# Fitting a minibinder to odorant binding protein 1

A methionine on a loop of odorant binding protein 1, from scale insects (Coccoidea), marks the spot where two helices of an 84-residue minibinder come together on its surface. From there, a hydrophobic patch stretches toward a rim of charged side chains.

The target sequence: MTILAYVLIKGDAILGSEENRIKTIYAKCKQETQIDENEMNSFKNMELPSSSKGKCMMGCLMREASILVNGKFNKDGATKVAERYYASRQDDMEKARQVIDTCEKQVENETEECEIASKIATCVIEQAQTVGLNSVPQG

The starting binder: NLEEMSIDELEREESRLMKELKKKAAKRGNPYADTFILFMAIIMAFIGPEEDDDDDEEEKKSPLKAVIFVLEFFLEEMKKKENN

Computed backbone of the complex, before any changes:
């Protein structure tokens, strides 16, 4: 079952009109990148993509969230996303600012949008664990 | 039902799901899977134009509901792979 099919079945009850926007943009990015089901394997396995089309799929989604603008990392856009998500958790917001600042520096010399997306995703995942972002307890 | 939950209840539900997801990620030998899924869930919650919501309470709840939805999806997918 694809993530799109899951969203169609359950999302209507939870997301309402925002589900249609999510479906539309997901389909747009899938068409833009020409990614097929085999190349979606990293996402299905919950792993960062290593293929060119997989990296570009990440880039398209990040662009649609305003985290990338004009093929470059948009620090202000990423900060606004974090501010909305962490609106009730300001200690985590400060950690998110640190992650965003660090990861902006790691891509400052990168010119390719798809590589920027890949490097940002890698950096955020690593730095979030390093600074203790999300406060997820160890099981 | 997510629609009836307070912000505090939504945050607790998200934390519960993330705790379960972290346990399953560790068992699979990928200690970053939970963080990857959360990153993707946050991106998915904010794709597209920002909505102008008249209800300030709902504006704070909407990202949490979207994130919870994506976390539940991945948690169910992990359970299916374990059960074959």

That methionine is the target's Met46. The binder's second helix covers the hydrophobic patch, the following loop reaches the target's Arg21 and Glu64, and the first and third helices supply flanking contacts.

All structures and binding changes here come from computer prediction, with nothing measured in the lab. Each design mutates the best binder so far, called the reference, and its mutations are carried forward only if it becomes the new reference.

## The charged rim and the flanking helices

The first design is E14R+G48A. In the first helix, Glu14 hydrogen-bonds to target Tyr85 and forms a salt bridge with Arg89, while Gly48 in the loop shares a backbone hydrogen bond with target Glu64. Against the reference, this pair likely loses on predicted binding. Arg14 keeps the bond to Tyr85 but brings a positive charge near Arg89, and Ala48 gives up the backbone bond. Either could be responsible.

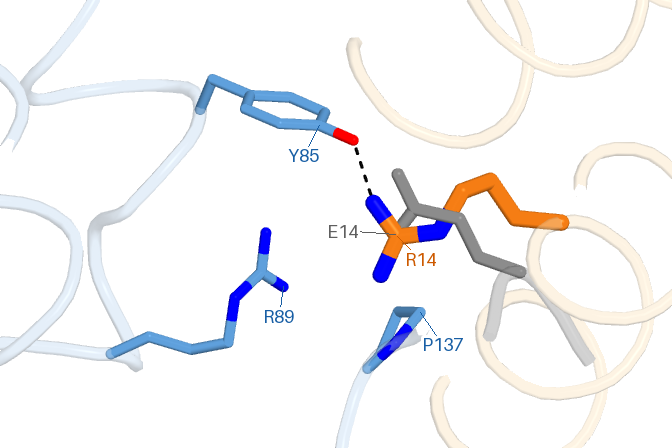
E14R with the old side chain in gray, the new one in orange, and target Tyr85, Arg89 and Pro137 in blue. Dashes in these pictures mark polar contacts in a single prediction; the discussion ignores those that don't recur across predictions.

Y32L+K65R replaces Tyr32, which rests on target Ile125 and Gln129 at the start of the second helix, and Lys65, which grazes target Ile14 from the third. When you put these into the binder, predicted affinity rises, and this design becomes the reference. Leu32 keeps the tyrosine's partners, while Arg65 forms a salt bridge with target Glu18. That charge pairing is a plausible source of the gain, though neither mutation is tested alone.

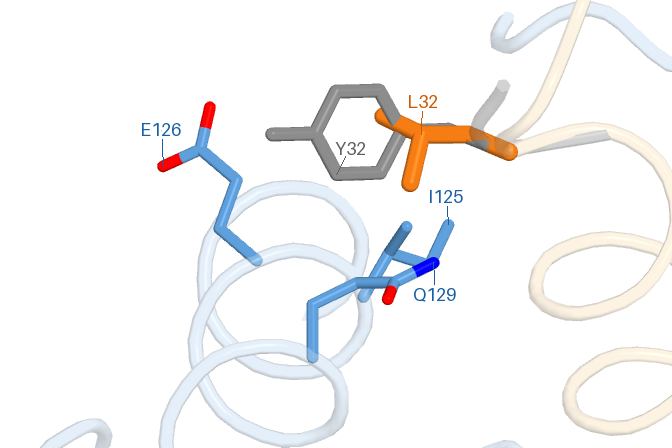
Y32L beside target Ile125, Glu126 and Gln129.

Next comes S15R+E50P. Ser15 in the first helix only brushes target Gln138, and Glu50 in the loop has no lasting partner. The predicted outcome for binding is essentially no change, so the reference stays. Neither new residue settles against the target, which may be why the swap matters so little.

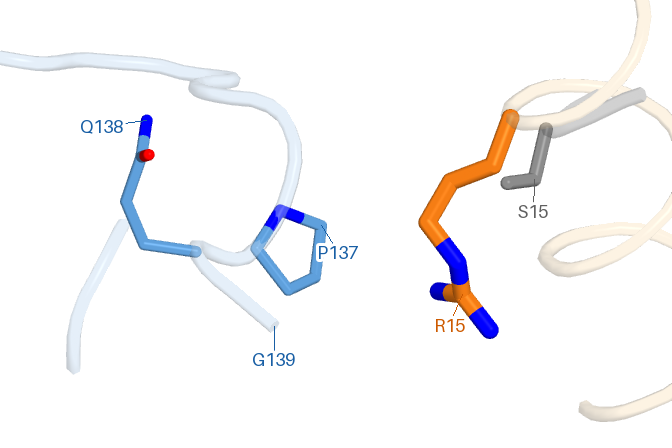
S15R near target Pro137, Gln138 and Gly139.

S62K+F74L alters the third helix, where Ser62 hydrogen-bonds to target Glu18 and Phe74 leans on target Met46. Once these are introduced, the binder is predicted to be much weaker. Lys62 hardly reaches Glu18, Leu74 loses hold of Met46, and the binder's Arg65 loses its salt bridge. Disturbing both patches probably accounts for the drop. A lysine placed near a glutamate does not necessarily pair with it.

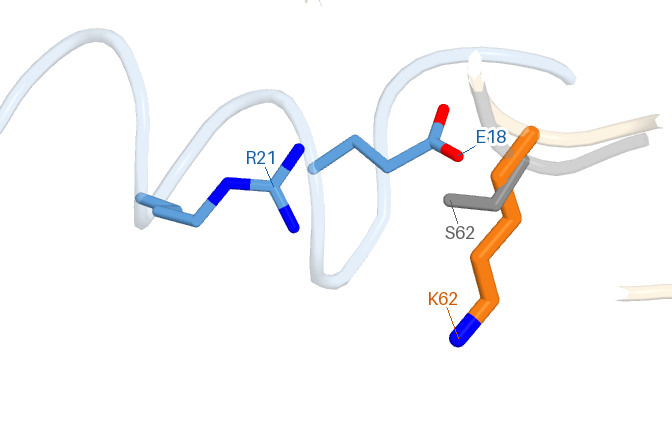
S62K with target Glu18 and Arg21.

In D34L+M78L, the second helix's Asp34 starts out skimming target Asn134, and the third helix's Met78 lies against target Met46. Compared with the reference, this design likely wins on predicted binding, and it takes over that role. Leu34 finds no stable partner, while Leu78 stays on Met46. The binder's Ala33 now also meets Met46, and its Asn30 hydrogen-bonds to that residue's backbone. The benefit may be indirect, with helix-friendly leucines seating the binder more snugly.

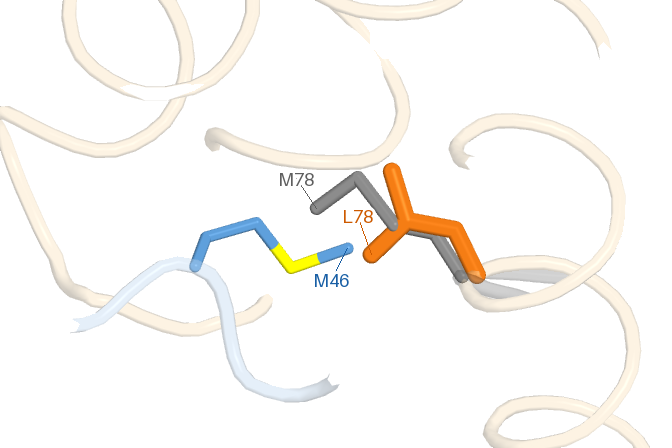
M78L against target Met46.

## The second helix and its neighboring loops

I42A+G48A changes Ile42, which sits on target Tyr85, and Gly48, the backbone partner of target Glu64. With both in the binder, predicted affinity holds about level. Ala42 still reaches Tyr85. Ala48 trades the Glu64 bond for a backbone hydrogen bond to target Arg21 and packing against Glu18 and Ile22, which may offset the loss.

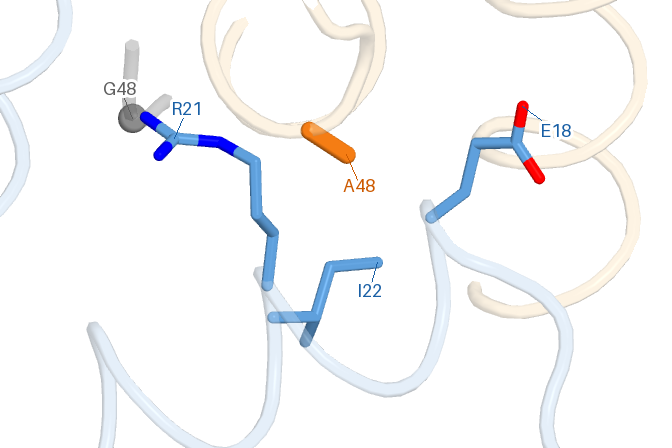
G48A with target Glu18, Arg21 and Ile22, the old binder laid onto the new pose.

Another change, L32I+F46D, touches both ends of the second helix. Leu32 contacts target Ile125 and Gln129, and Phe46 nestles among target Val81, Arg84 and Tyr85. The computed outcome for binding is a decline. Ile32 keeps Ile125 and exchanges Gln129 for target Leu48. Asp46 forms a salt bridge with Arg84 but leaves Tyr85. A charged group is costly to strip of water, so the bridge may not repay the loss of the ring, although Ile32 could share the blame.

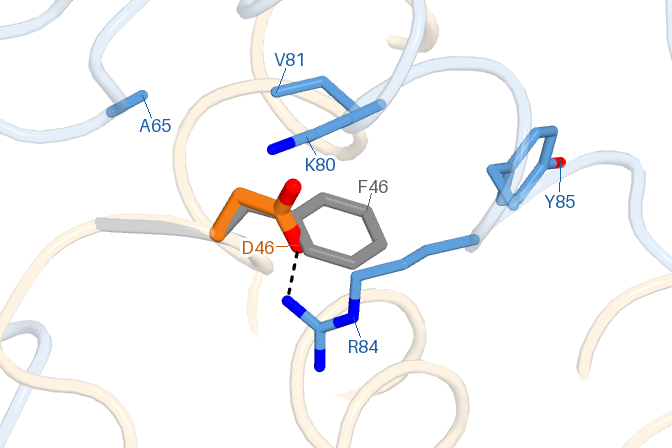
F46D among target Ala65, Lys80, Val81, Arg84 and Tyr85.

R28L+G48A combines the first helix's Arg28, which has no regular target contact, with the glycine bonded to target Glu64. Once the pair is introduced, the binder is expected to be weaker. Leu28 only grazes target Met46, and Ala48 scarcely meets target Arg21. All three designs with G48A lose the Glu64 bond, and only the one where alanine finds substitute contacts keeps pace. Glycine's flexibility probably suits this turn.

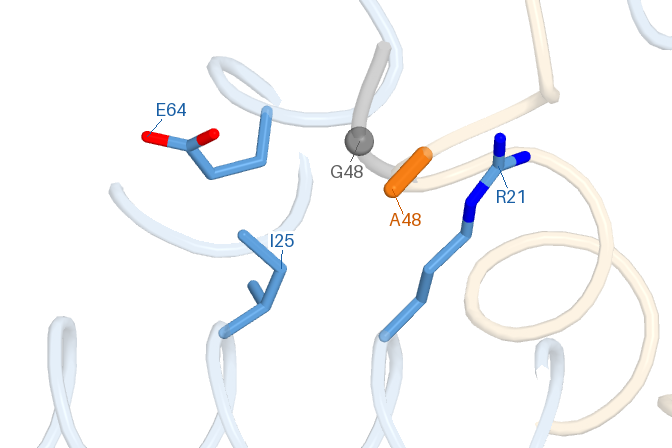
G48A near target Arg21, Ile25 and Glu64.

A33I+P49Y enlarges Ala33, which touches target Met46, and the loop's Pro49, which has no consistent partner. Against the reference, it likely ties on predicted binding. Ile33 stays on Met46 and Tyr49 lies against target Arg84, but binder Asn30 loses its bond to Met46 and binder Phe46 leaves target Tyr85. The gains and losses may cancel.

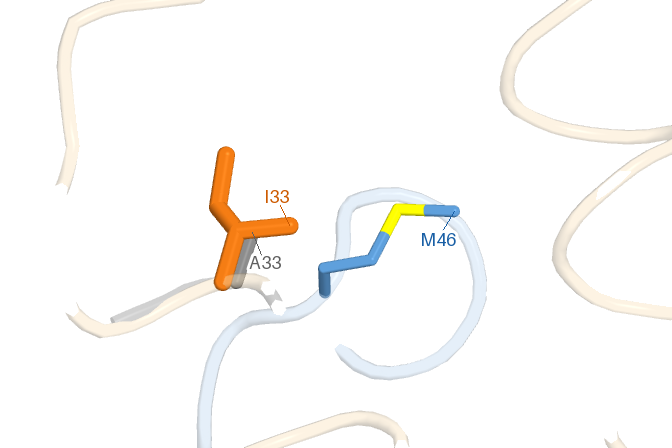
A33I beside target Met46.

## The hydrophobic center and its surroundings

K22Q+F36M replaces Lys22, a first-helix residue with no settled target contact, and Phe36, which fits among target Phe43, Met46, Glu47, Leu48 and Ile125. When you make these mutations, predicted affinity falls sharply. Gln22 just brushes target Pro137, and Met36 loses Phe43 and Glu47. A flexible chain probably fills this space less well than a broad ring, though a cost from K22Q cannot be excluded.

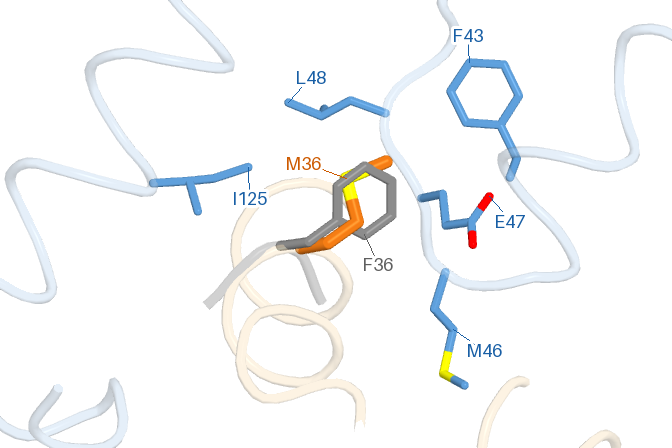
F36M among target Phe43, Met46, Glu47, Leu48 and Ile125.

The next change is I43R+P63V. In the second helix, Ile43 presses on target Leu61, while Pro63 in the third lightly touches target Arg84. The predicted outcome for binding is a steep decline. The binder can no longer be placed reliably on the target, so there are no new contacts to interpret. Forcing a charge into a hydrophobic spot is a likely cause, and replacing the proline may also alter the third helix.

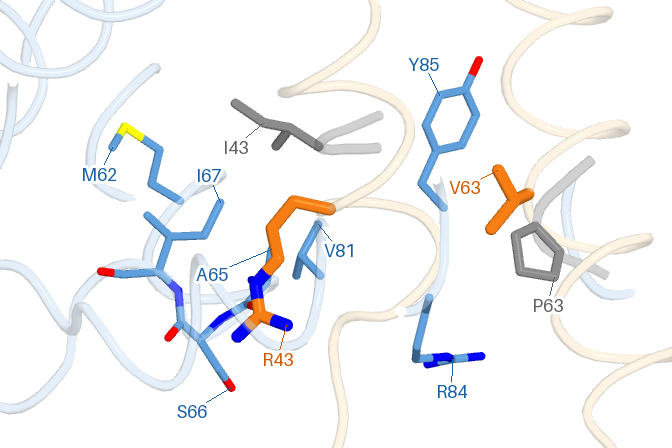
I43R+P63V laid onto the earlier design's pose, with target residues including Met62, Ile67, Val81, Arg84 and Tyr85.

In I47F+K81H, the loop's Ile47 begins against target Ile22, Ile25, Glu64 and Ala65, with a backbone bond to Arg21. The third helix's Lys81 hydrogen-bonds to target Asn45. Once mutated, the binder is modelled as weaker. Phe47 keeps the old contacts and adds target Leu61, but binder Ile43 loses Leu61 and Gly48 loses its bond to Glu64. His81 lets go of Asn45. The ring may crowd its neighbors, and the missing hydrogen bonds could add to the cost.

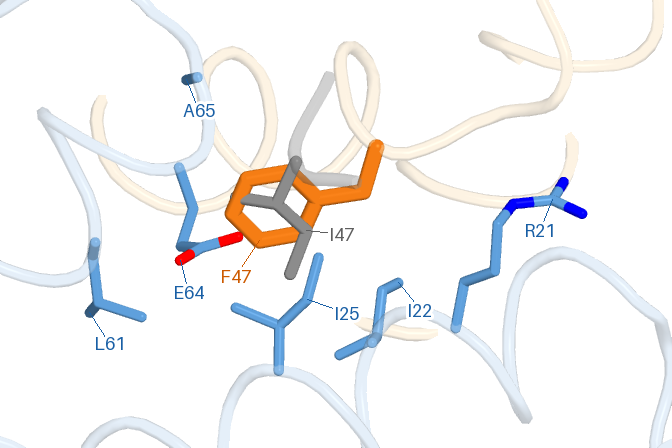
I47F with target Arg21, Ile22, Ile25, Leu61, Glu64 and Ala65.

## The target's tail and the binder's first two helices

S15W+M18F puts aromatic rings on the first helix, where Ser15 skims target Val136 and Met18 rests on it. With these in place, predicted affinity holds roughly steady. Trp15 covers target Val136 and Gln138, and Phe18 spreads over target Asn134, Ser135 and Val136. The extra contacts bring no clear gain, perhaps because the end of the target's chain is too mobile to offer much grip.

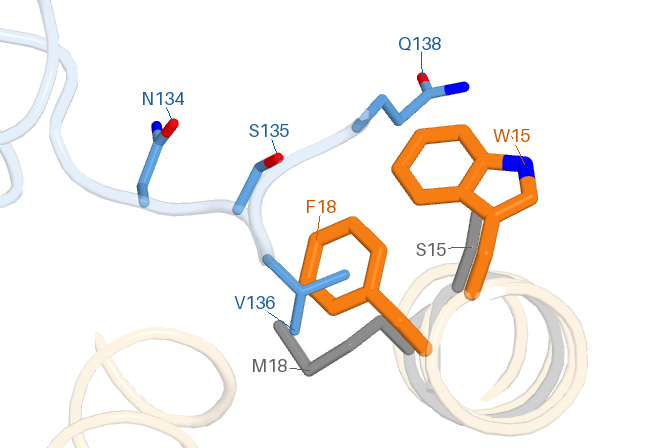
S15W+M18F along target Asn134, Ser135, Val136 and Gln138.

K22L+I37V changes the unpartnered Lys22 and shortens Ile37, which lies against target Met46. Against the reference, it likely loses on predicted binding by a wide margin. Leu22 reaches target Val136 and Val37 still touches Met46, but binder Asn30 loses its bond to Met46, and binder Phe39 and Ile47 slip off target Ile125 and Ile22, respectively. Either mutation might shift the second helix, though the contacts do not fully explain so large a drop.

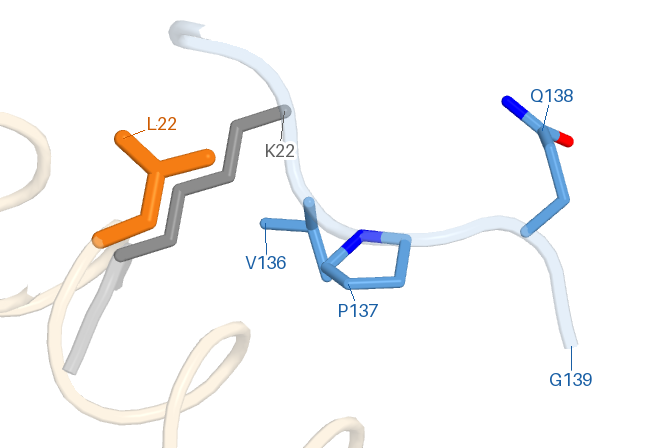
K22L near target Val136, Pro137, Gln138 and Gly139.

With L38E+I42V, the change falls in the middle of the second helix. Leu38 sits at the fringe of target Tyr85 and Leu133, and Ile42 leans on that tyrosine. The computed outcome for binding is a decline. Glu38 hydrogen-bonds to Tyr85, and Val42 maintains the packing. Since an earlier design tolerates alanine at position 42, suspicion falls on placing glutamate's charge in largely nonpolar surroundings.

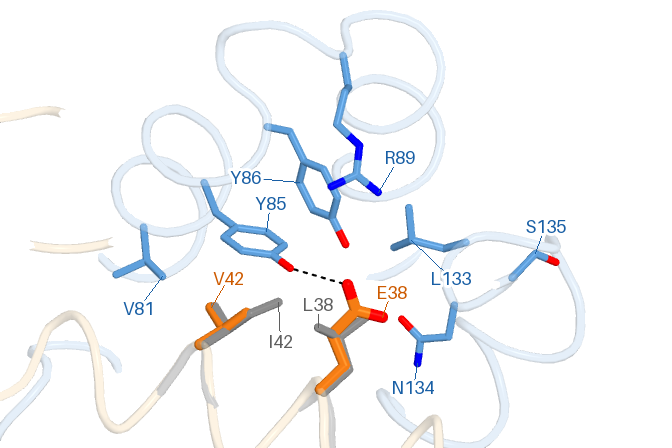
L38E+I42V with target residues including Val81, Tyr85, Tyr86, Arg89 and Leu133.

F36M+E58V replaces the ring that sits among target Phe43, Met46, Glu47, Leu48 and Ile125, along with the third helix's Glu58, which lies near the like-charged target Glu18. Once both are introduced, the binder is predicted to be far weaker. Val58 removes that repulsion but makes no lasting contact. Met36 keeps Phe43 this time and again loses Glu47. Two large losses sharing F36M suggest that the ring's shape matters, although neither design isolates it.

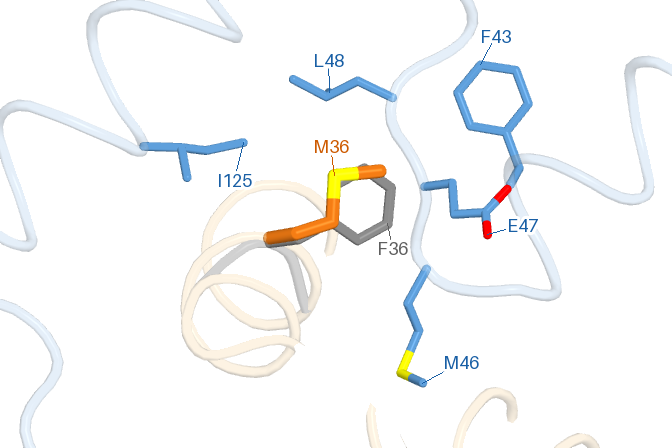
F36M surrounded by target Phe43, Met46, Glu47, Leu48 and Ile125.

## The interface as a whole

The best design carries Y32L+D34L+K65R+M78L. It is predicted to bind far better than the starting binder, and its interface is modelled with confidence.

Its sequence: NLEEMSIDELEREESRLMKELKKKAAKRGNPLALTFILFMAIIMAFIGPEEDDDDDEEEKKSPLRAVIFVLEFFLEELKKKENN

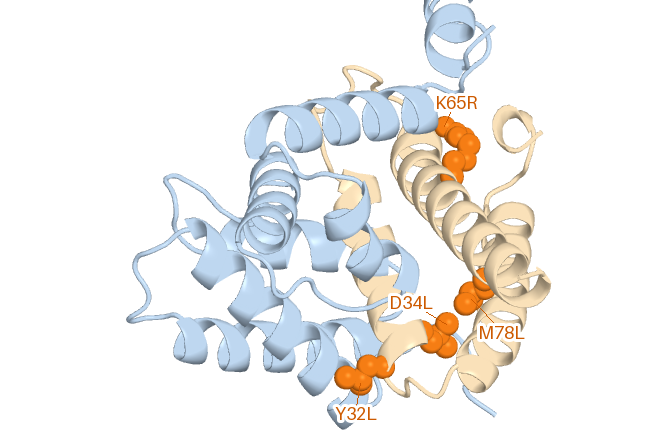
The final complex, with the target in pale blue, the binder in pale orange, and side chains that differ from the start as orange spheres.

The predictions favor a hydrophobic second helix at the heart of the interface. The binder's Phe36 fits between target Phe43, Leu48 and Ile125, its Phe39 and Met40 cover target Met58, its Ile43 meets target Leu61, and its Phe46 lies against target Val81 and Tyr85. Around target Met46, they favor a nonpolar collar of binder Ala33, Ile37, Phe74 and Leu78, with Leu32 and Leu34 nearby on the second helix.

At the rim, the favored binder keeps Ile47 and Gly48 beside target Glu64, offers Ser62 and Arg65 to target Glu18, and reaches target Asn45 with Lys81. Because the mutations come in pairs, each individual preference is an inference. Taken together, the predictions argue against charges at binder positions 38, 43 and 46, against giving up the ring at 36, and against trimming the side chains around target Met46, while extra bulk against the target's tail earns no clear benefit.